Target: pectinesterase inhibitor domain-containing protein from sunflower (Helianthus annuus), sequence: MQDCQNGRGDQVICKQEDSCKELEAHELILVDVNRHLVEAEARATKTKEERDDLATMNANLVVDRTWMRNFGVINIVNTILDAPENTDTVADVVARAREARCKAGYTGCLAQVNVVSVKKFTDEWGALRGVDTEATLSAATEAYDGLIVPALAQIEECLGADDYVDCLRTLFEPKGNVEGEGGAGA

Starting binder, a 65-residue minibinder: MRYRYEGREYSPEELARVLRRRYPEAAARMREPLRAQGVDPDDDGEYDRFVAARLPPVFEILSRL

The two are predicted to dock like this:
């Protein structure tokens, strides 16, 4: 450090050197501040991009949820219930149950008559003679309980996909409407 | 098996009942196939048991919403 108490020329030189050192220190600070600013702007840009991506994903999820609640569930349920495999199996259970009730009523009536009559009547005149209605009803009920509707398997495949709502939309969008014509493949 | 729906847990029959009550027009449309097949669509217990047996994949979809 130089003592600047000497003549005016010495004092002027010392002030110029101090001013140059202050300018150099300020320049270094400005370079550092500018670097921090550039880095902060890069981080802000990255954060904005991430927020925009999340907003897009959320908007798509909202659209998917809305479609499923308003159209998808109903269309899927109708497809399952209208499937021939389901309707035929239900009809078989109902028919076998009707036959079982009819035979039980008939045989119950024969048992009462046979208790009070000298003649023993058999089931030879019954419309369900020789039919084991309990077995046929049990078989139909087991088929009903174990039914595999192809639409259910398709739903299960879609539920395993990353974009399961689009999968379901492709399979189950209503087709009886000209506006939604089903020319598109699955 | 129990399904979570709107923060509550349901058995399949309970959830079928919830859906039938919540969507009465859709439930009316679902009864027509049952009627055509000789199932009594006006017996709500039979309806709910039928729906519960056929629609577990739908219940899974609802649990994801």
């Amino acid at each position: 450090m130089q003592d600047c108490q000497n003549g005016r020329g010495d004092q002027v030189i010392c002030k110029q050197e101090d001013s140059c050192k202050e300018l150099e220190a300020h320049e270094l600070i400005l370079v550092d501040v500018n670097r921090h600013l550039v880095e902060a702007e890069a981080r802000a840009t990255k954060t904005k991009e991430e927020r925009d991506d999340l907003a897009t994903m959320n908007a798509n999820l909202v659209v998917d949820r809305t479609w499923m609640r308003n159209f998808g569930v109903i269309n899927i349920v109708n497809t399952i219930l209208d499937a021939p495999e389901n309707t035929d199996t239900v009809a078989d259970v109902v028919a076998r149950a009707r036959e079982a009730r009819c035979k039980a009523g008939y045989t119950g009536c024969l048992a009462q008559v046979n208790v009070v009559s000298v003649k023993k009547f058999t089931d030879e005149w019954g419309a369900l003679r020789g039919v084991d209605t309990e077995a046929t009803l049990s078989a139909a009920t087991e088929a009903y309980d174990g039914l595999i509707v192809p639409a259910l398997a398709q739903i299960e495949e879609c539920l395993g996909a990353d974009d399961y709502v689009d999968c379901l939309r492709t399979l189950f969008e209503p087709k009886g409407n000209v506006e939604g014509e089903g020319g598109a493949g699955a | 098996m129990r399904y979570r729906y709107e923060g509550r847990e349901y058995s399949p029959e309970e959830l079928a009942r919830v859906l039938r009550r919540r969507y009465p027009e859709a439930a009316a449309r679902m009864r027509e196939p049952l009627r055509a097949q000789g199932v009594d669509p006006d017996d709500d217990g039979e309806y709910d048991r039928f729906v519960a047996a056929r629609l577990p994949p739908v219940f899974e979809i609802l649990s994801r919403l």

Every structure and every effect described here was computed with a structural model; they are likely, but nobody has verified them by measurement.

### Trial 1

The swaps were R22->N and P57->R. It seems that this pair, when placed in the starting design (the first incumbent), was predicted to be strongly unfavorable to binding. R22, on the binder's helix 1, had no steady contact with the target. P57, on helix 3, had rested against the target's L152 and I155. The model could not place the variant with confidence, so its new contacts can't be read. A likely reason is that a charged arginine suits that greasy spot poorly, but the pair alone can't assign the blame. The incumbent stayed.

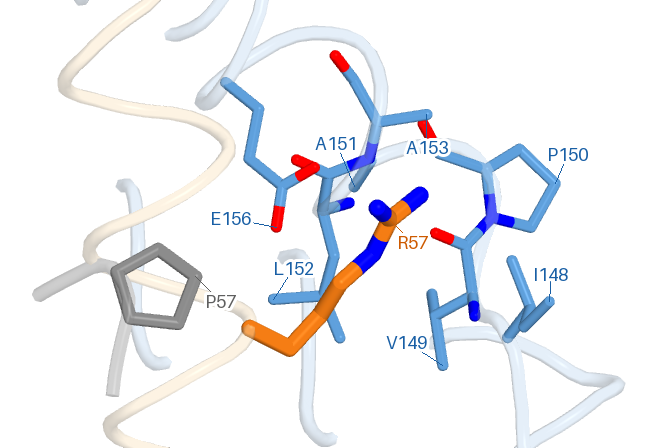
P57->R in trial 1, laid onto the incumbent's pose, with the old side chain gray, the new one orange and target residues including V149, L152, A153 and E156 blue. Each close-up shows one of several predicted models, with close polar atoms joined by dashes; the description keeps to bonds found in a majority of the models.

### Trial 2

This was P57->R alone. For this binder, P57->R was predicted to hinder binding by a wide margin. With no second swap involved, the loss belongs to position 57. The incumbent's proline offered a compact, nonpolar surface to L152 and I155 of the target. Arginine is long and positively charged, which probably fits poorly beside those two residues, and again no trustworthy placement came out. The incumbent kept P57.

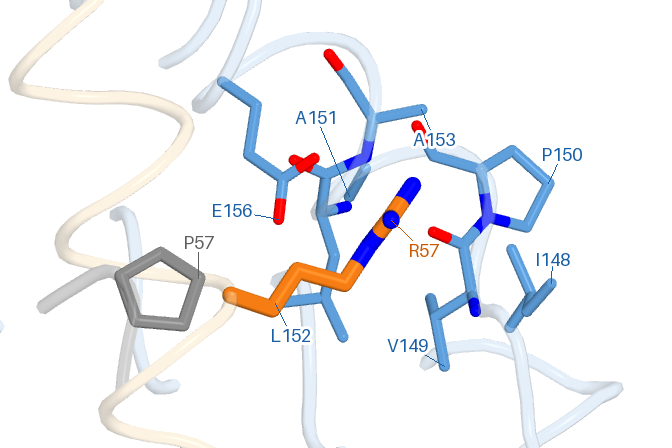
P57->R on its own, laid onto the incumbent's pose, with target residues including P150, L152, A153 and E156.

### Trial 3

Here D48->N joined P57->R. The D48->N, P57->R variant showed much reduced predicted binding to the target. D48 sits on the binder's helix 3 and had no steady target contact, so its swap removed a negative charge without giving up any visible interaction. P57 again lost its place against L152 and I155, and the model was unsure of the resulting pose. The result matches what P57->R did alone, so it says little about D48->N. Neither swap was carried forward.

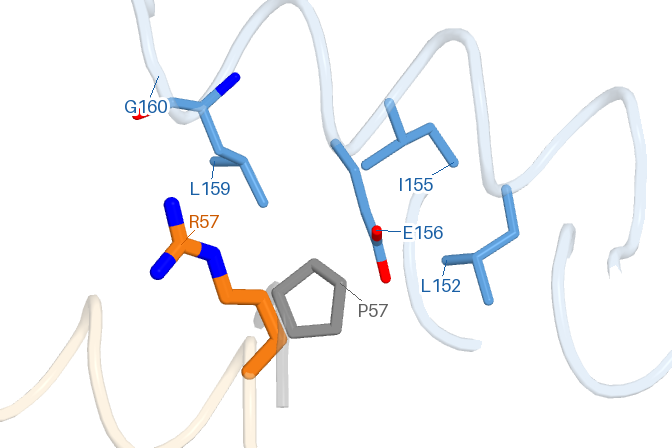
P57->R in trial 3, with the target's L152, I155, E156, L159 and G160.

### Trial 4

The single swap was R54->Q, on helix 3. It seems that R54->Q, when placed in the incumbent, was predicted to be unfavorable to binding. R54's side chain had made a hydrogen bond to the backbone of the target's Y144 while also lying against that tyrosine. Glutamine is polar too, but shorter and uncharged, so it probably could not replace both roles. No confident pose was available to show what it did instead. The incumbent kept R54.

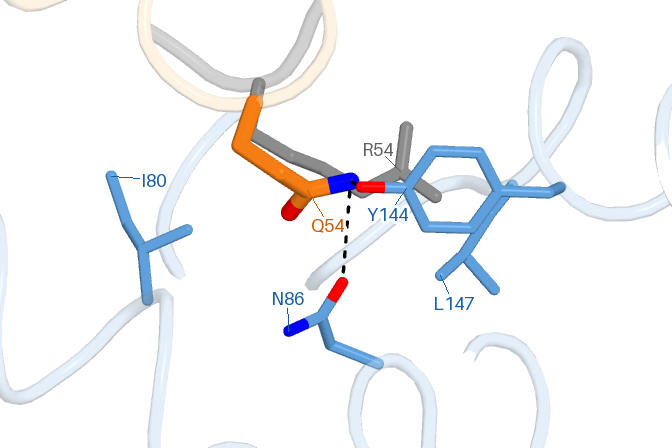
R54->Q, with the target's I80, N86, Y144 and L147.

### Trial 5

The swaps were P33->A and P57->R. For this binder, the pair was predicted to hinder binding. P33, on helix 2, had no steady contact with the target, whereas P57 had its usual nonpolar neighbors, L152 and I155. The predicted drop was plain rather than large, but the model's placement was too uncertain to say whether P33->A softened it. The arginine at 57 is the likelier problem, given its effect alone. The incumbent still carried both prolines.

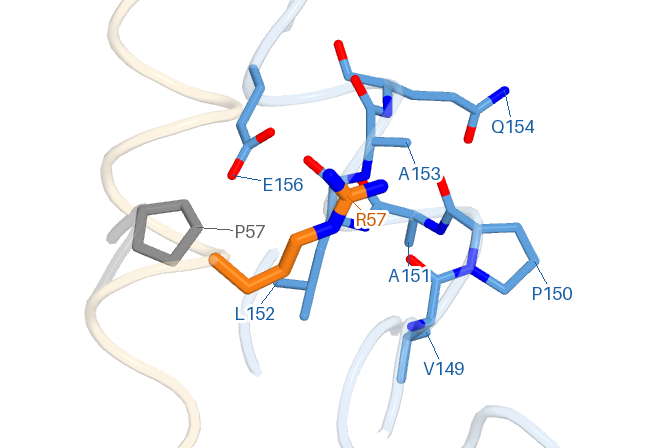
P57->R in trial 5, laid onto the incumbent's pose, with target residues including V149, L152, Q154 and E156.

### Trial 6

F50->V and V58->T, both on helix 3, went in together. The F50->V, V58->T variant showed much reduced predicted binding to the target. F50 had stacked its ring against the target's Y144, and V58 had lightly touched V73, I76, V77 and I80. Valine keeps position 50 nonpolar but loses the ring and much of the bulk; threonine brings a polar hydroxyl to a nonpolar patch. Either change could have hurt, and the pair does not separate them. Both were dropped.

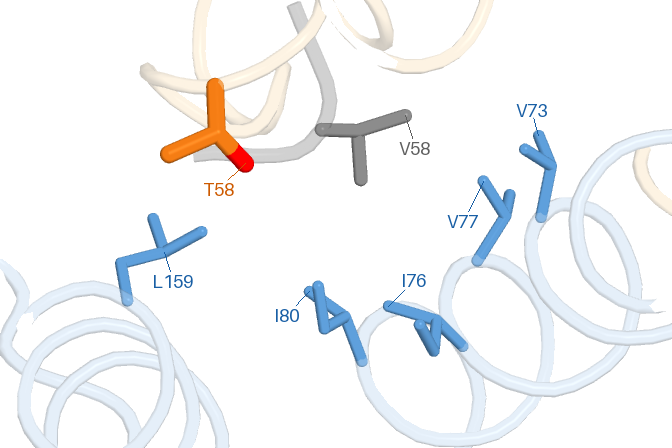
V58->T, laid onto the incumbent's pose, with the target's V73, I76, V77, I80 and L159.

### Trial 7

The swap was L62->G, near the end of helix 3. It seems that L62->G, when placed in the incumbent, was predicted to be strongly unfavorable to binding. L62 had only grazed the target's V73, so the lost contact looks too small to account for the size of the drop. Glycine has no side chain and tends to loosen helices, so a less stable binder is a possible reason, though the contacts can't confirm it. L62 stayed.

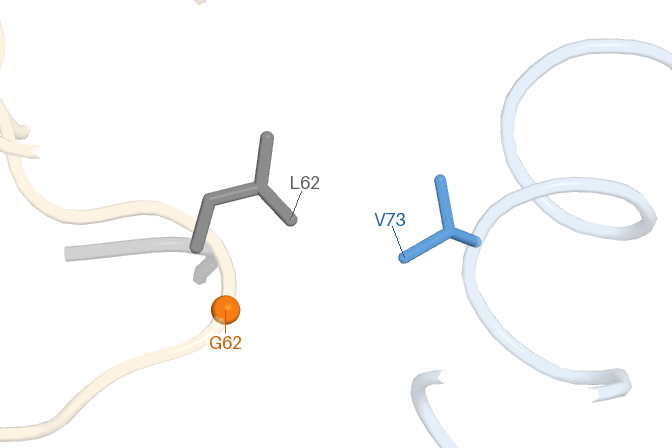
L62->G, laid onto the incumbent's pose, with the target's V73.

### Trial 8

Two helix 2 swaps were made, M30->I and P33->A. For this binder, the pair was predicted to help binding, and it became the new incumbent. M30 had rested on the target's L81; I30 moved to V77, while A33 took up contact with L81, where P33 had touched nothing steadily. Elsewhere, Y23 reached R69, E25 reached I74 and P57 reached I80, at the cost of F50's contact with Y144, P57's with I155 and I61's with L168. Small nonpolar side chains probably suit this part of the target, but the two swaps can't be credited separately.

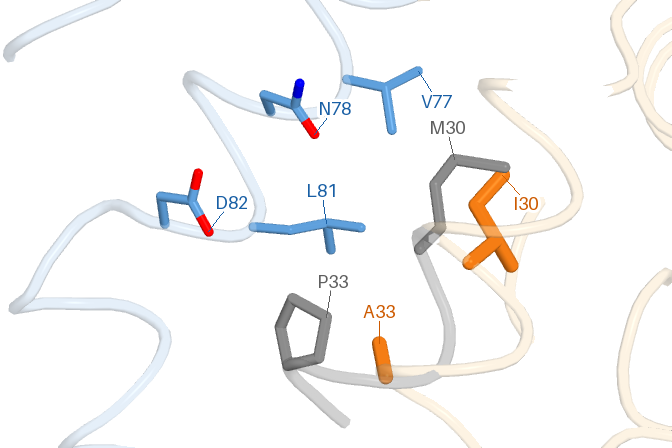
M30->I and P33->A, with the target's V77, N78, L81 and D82.

### Trial 9

The new incumbent received I30->L and F50->Q. The I30->L, F50->Q variant showed much reduced predicted binding to the target. I30 had been packed on V77, and F50 now lay against L81. Leucine is as greasy as isoleucine, only differently shaped, while glutamine replaces an aromatic ring with a polar amide. The second change looks the more disruptive on chemistry, but there was no reliable pose and no trial of either swap alone. I30 and F50 stayed.

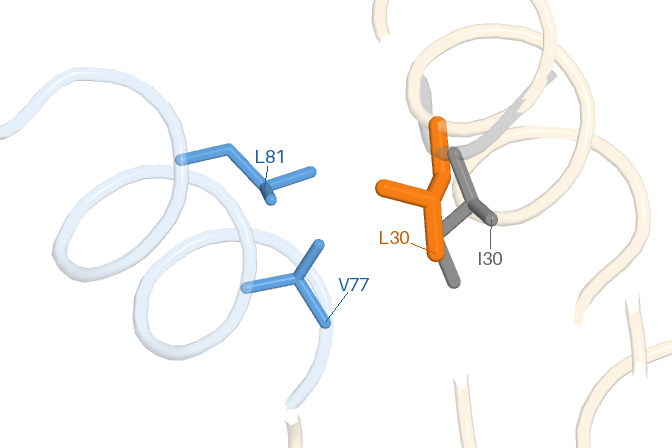
I30->L, laid onto the incumbent's pose, with the target's V77 and L81.

### Trial 10

The swaps were R29->M on helix 2 and L65->N at the binder's last residue. It seems that this pair, when placed in the incumbent, was predicted to be strongly unfavorable to binding. R29 had lain along V77 and L81 and formed a salt bridge with the target's D82. Methionine can still be greasy, but it has no charge to offer D82. L65 had rested on M68, which asparagine is probably too polar to do well. The pose was not dependable, and the blame can't be divided. Neither swap was kept.

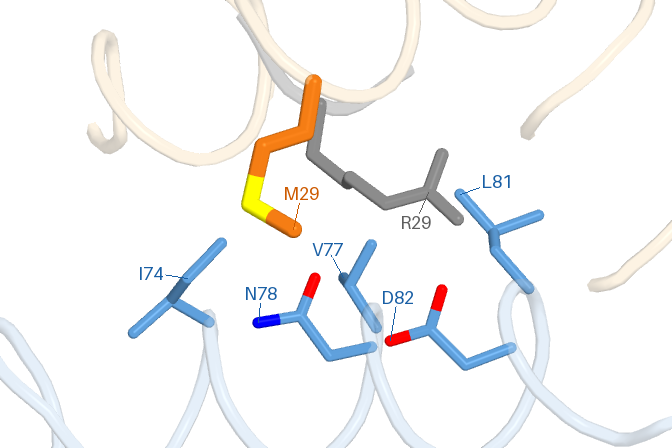
R29->M, laid onto the incumbent's pose, with the target's I74, V77, N78, L81 and D82.

### Trial 11

R22->N returned, this time alone. For this binder, R22->N was predicted to help binding, and it joined M30->I and P33->A in the incumbent. Position 22, on helix 1, had no steady target contact before or after the swap. The only listed change was a loss: P57 no longer rested on I80. The contacts therefore don't explain the gain. The swap does remove a positive charge, but whether that matters here is unknown.

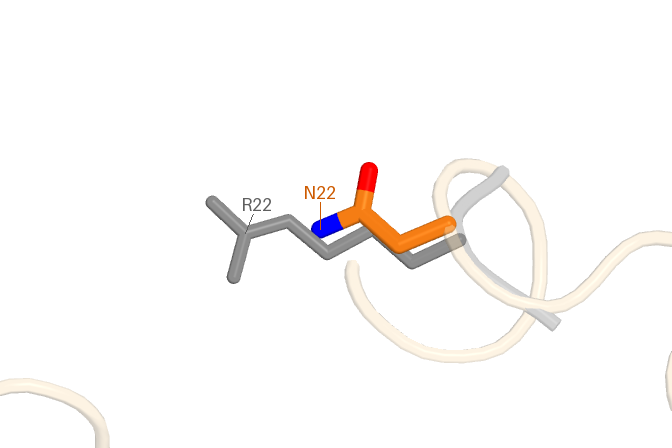
R22->N, with no target residue close enough to be drawn.

### Trial 12

R54->E and R64->I were tried together. The R54->E, R64->I variant showed much reduced predicted binding to the target. E54 lost the hydrogen bond to Y144's backbone and the packing on that residue, and only brushed I80. I64 kept contact with Y164 but gave up L159 and the hydrogen bond to its backbone. Q37 also let go of Y144, though P57 regained I80. Reversing the charge at 54 probably hurt, but R64->I may have contributed. Both arginines stayed.

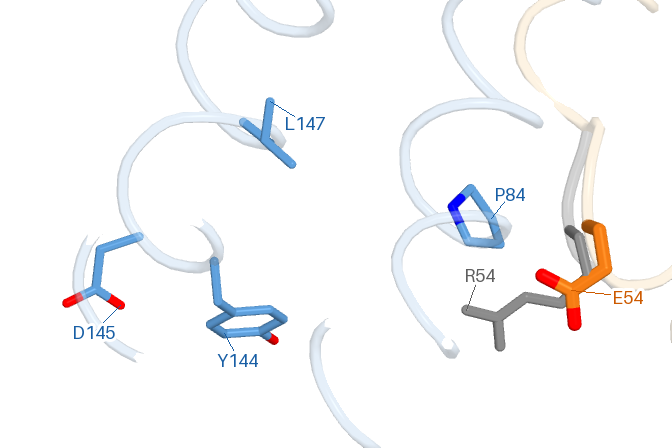
R54->E, with the target's P84, Y144, D145 and L147.

### Trial 13

The swaps were R29->P and F50->A. It seems that this pair, when placed in the incumbent, was predicted to be strongly unfavorable to binding. R29 had packed on V77 and L81, bonded to L81's backbone and paired with D82; P29 merely skimmed L81. A50 touched nothing steadily where F50 had covered L81. Contacts from A26 to I74 and from Q37 to Y144 vanished too. Proline tends to disrupt a helix and carries no charge, while alanine is far smaller than phenylalanine, so both swaps are suspects. The incumbent was unchanged.

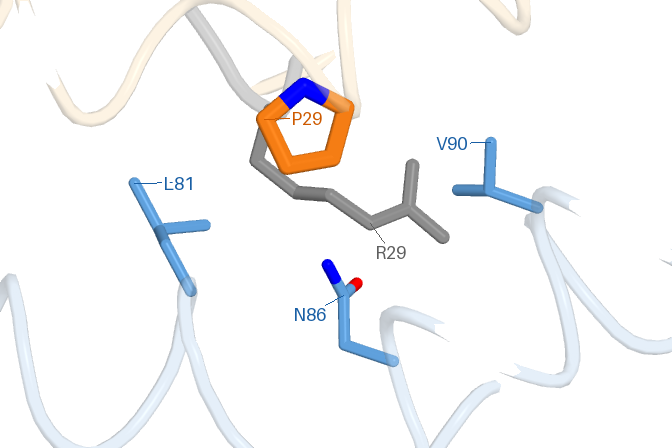
R29->P, with the old binder laid onto the new pose and the target's L81, N86 and V90.

### Trial 14

I30->N and R54->K were paired. For this binder, the pair was predicted to hinder binding by a wide margin. I30 had sat on V77, a nonpolar neighbor that asparagine's polar side chain probably suits badly. R54 had held Y144 through packing and a backbone hydrogen bond. Lysine keeps the positive charge, but it is not shown to keep those contacts, because the model had no firm pose. How much each swap cost is open. I30 and R54 remained.

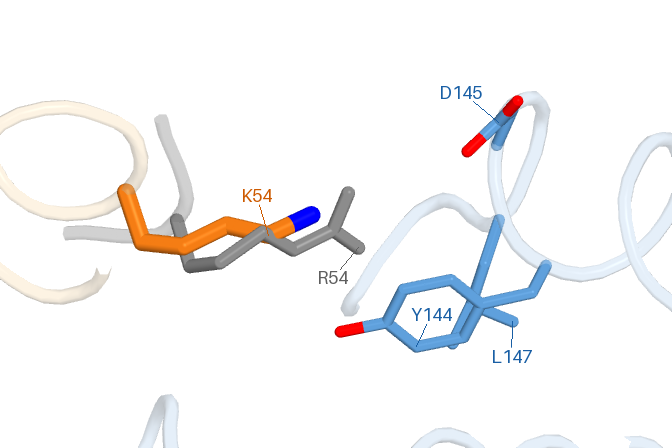
R54->K, with the target's Y144, D145 and L147.

### Trial 15

Two helix 2 residues changed, E25->F and Q37->S. The E25->F, Q37->S variant showed reduced predicted binding to the target. F25 held on to I74 and added N70, so that position gained contact. S37 lost everything Q37 had: packing on V90 and Y144, and a hydrogen bond to Y144. Serine is probably too short to reach them. R29 picked up N78 but lost L81's backbone, R54 lost its bond to Y144's backbone, and I61 left M68. The incumbent kept E25 and Q37.

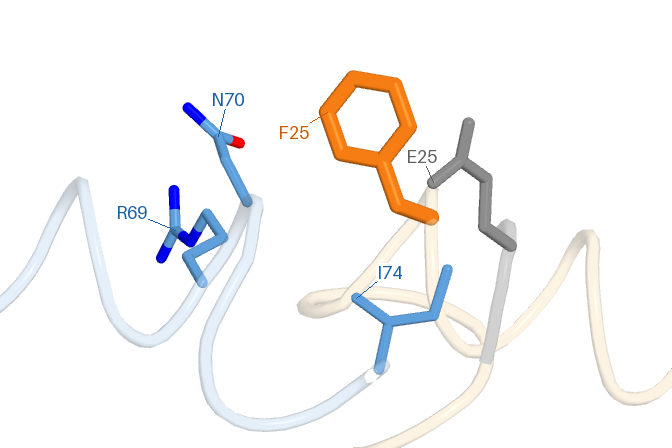
E25->F, with the target's R69, N70 and I74.

### Trial 16

The swaps were E6->Q, in a loop, and A33->L, on helix 2. It seems that this pair, when placed in the incumbent, was predicted to be strongly unfavorable to binding. E6 had formed a salt bridge with the target's R69; uncharged Q6 could only brush it. L33 gained V90, where A33 had lightly touched L81. F50 regained Y144, but E25 lost I74, and R29 traded V77 and L81's backbone for a bond to N78. The lost charge pair and the bulkier side chain are both plausible causes. Neither swap was kept.

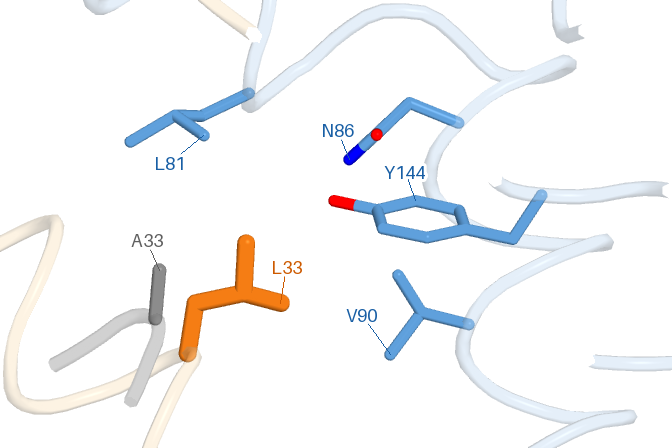
A33->L, with the target's L81, N86, V90 and Y144.

### Trial 17

A26->M and R64->K came next. For this binder, the pair was predicted to hinder binding. K64 reproduced R64's listed contacts, packing on L159 and Y164 and bonding to L159's backbone. On helix 2, M26 moved from I74 to V77, while I30 lost V77 and R29 lost both V77 and L81's backbone, gaining N78. The larger methionine may have crowded its neighbors, though the pair does not prove it. A26 and R64 stayed.

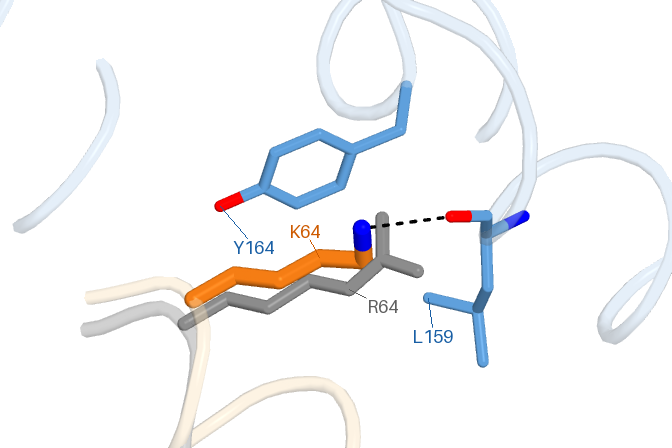
R64->K, with the target's L159 and Y164.

### Trial 18

The swaps were R64->L and L65->A, at the binder's tail. The R64->L, L65->A variant showed improved predicted binding to the target and became the incumbent. L64 gave up R64's contacts with L159 and Y164, leaving a hydrogen bond from its backbone to the target's R65; A65 only skimmed R65. The whole pose shifted: Q37 bonded to T87's backbone instead of Y144, R49 reached Y144 and F50 reached I80, while R29 lost V77 and L81's backbone. The gain may come from this resettling, but the contacts don't settle it.

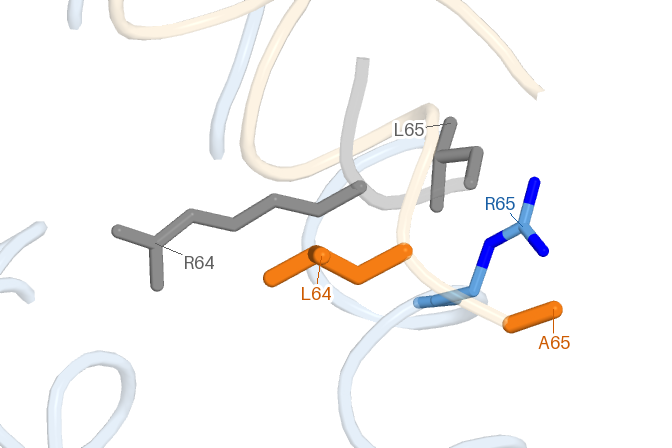
R64->L and L65->A, with the old binder laid onto the new pose and the target's R65.

### The final design

The last incumbent was the overall best, carrying R22->N, M30->I, P33->A, R64->L and L65->A: MRYRYEGREYSPEELARVLRRNYPEAAARIREALRAQGVDPDDDGEYDRFVAARLPPVFEILSLA

It was predicted to bind far better than the starting design, with a confidently modeled interface.

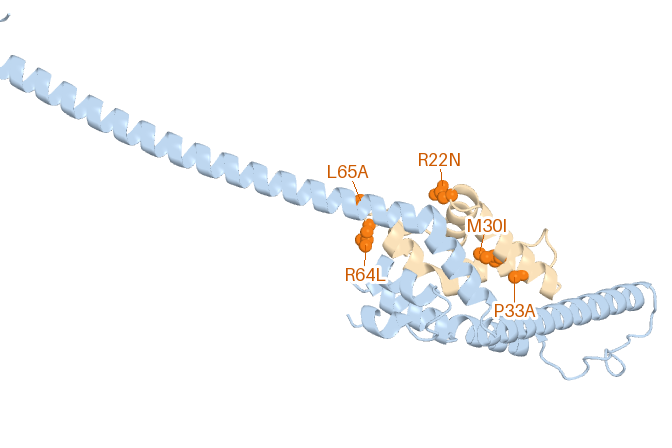
The whole final complex, with the target pale blue, the binder pale orange and the side chains that differ from the start as orange spheres.

### What this target wants from a binder

The predictions favor a binder whose helices 2 and 3 cover the target's nonpolar stretch of I74, V77, I80 and L81. Small or medium nonpolar side chains suited helix 2: A26 and A33, with isoleucine at 30. Larger residues at 26 and 33 came with losses, though always beside another swap. On helix 3, F50 appears to need its aromatic bulk, since valine, glutamine and alanine all accompanied large drops, again never alone.

Polar anchors matter as well. R29 pairs with D82, and R54 holds Y144 and N86. Glutamine at 54 hurt on its own; glutamate and lysine there fared badly in pairs. Q37 and E6 look worth keeping, with less certainty.

The clearest warnings come from single swaps: avoid arginine at 57 and glycine at 62. The tail is more tolerant, as leucine at 64 with alanine at 65 was favored. R22->N also helped alone, a reminder that a position away from the interface can matter for reasons the contacts don't show.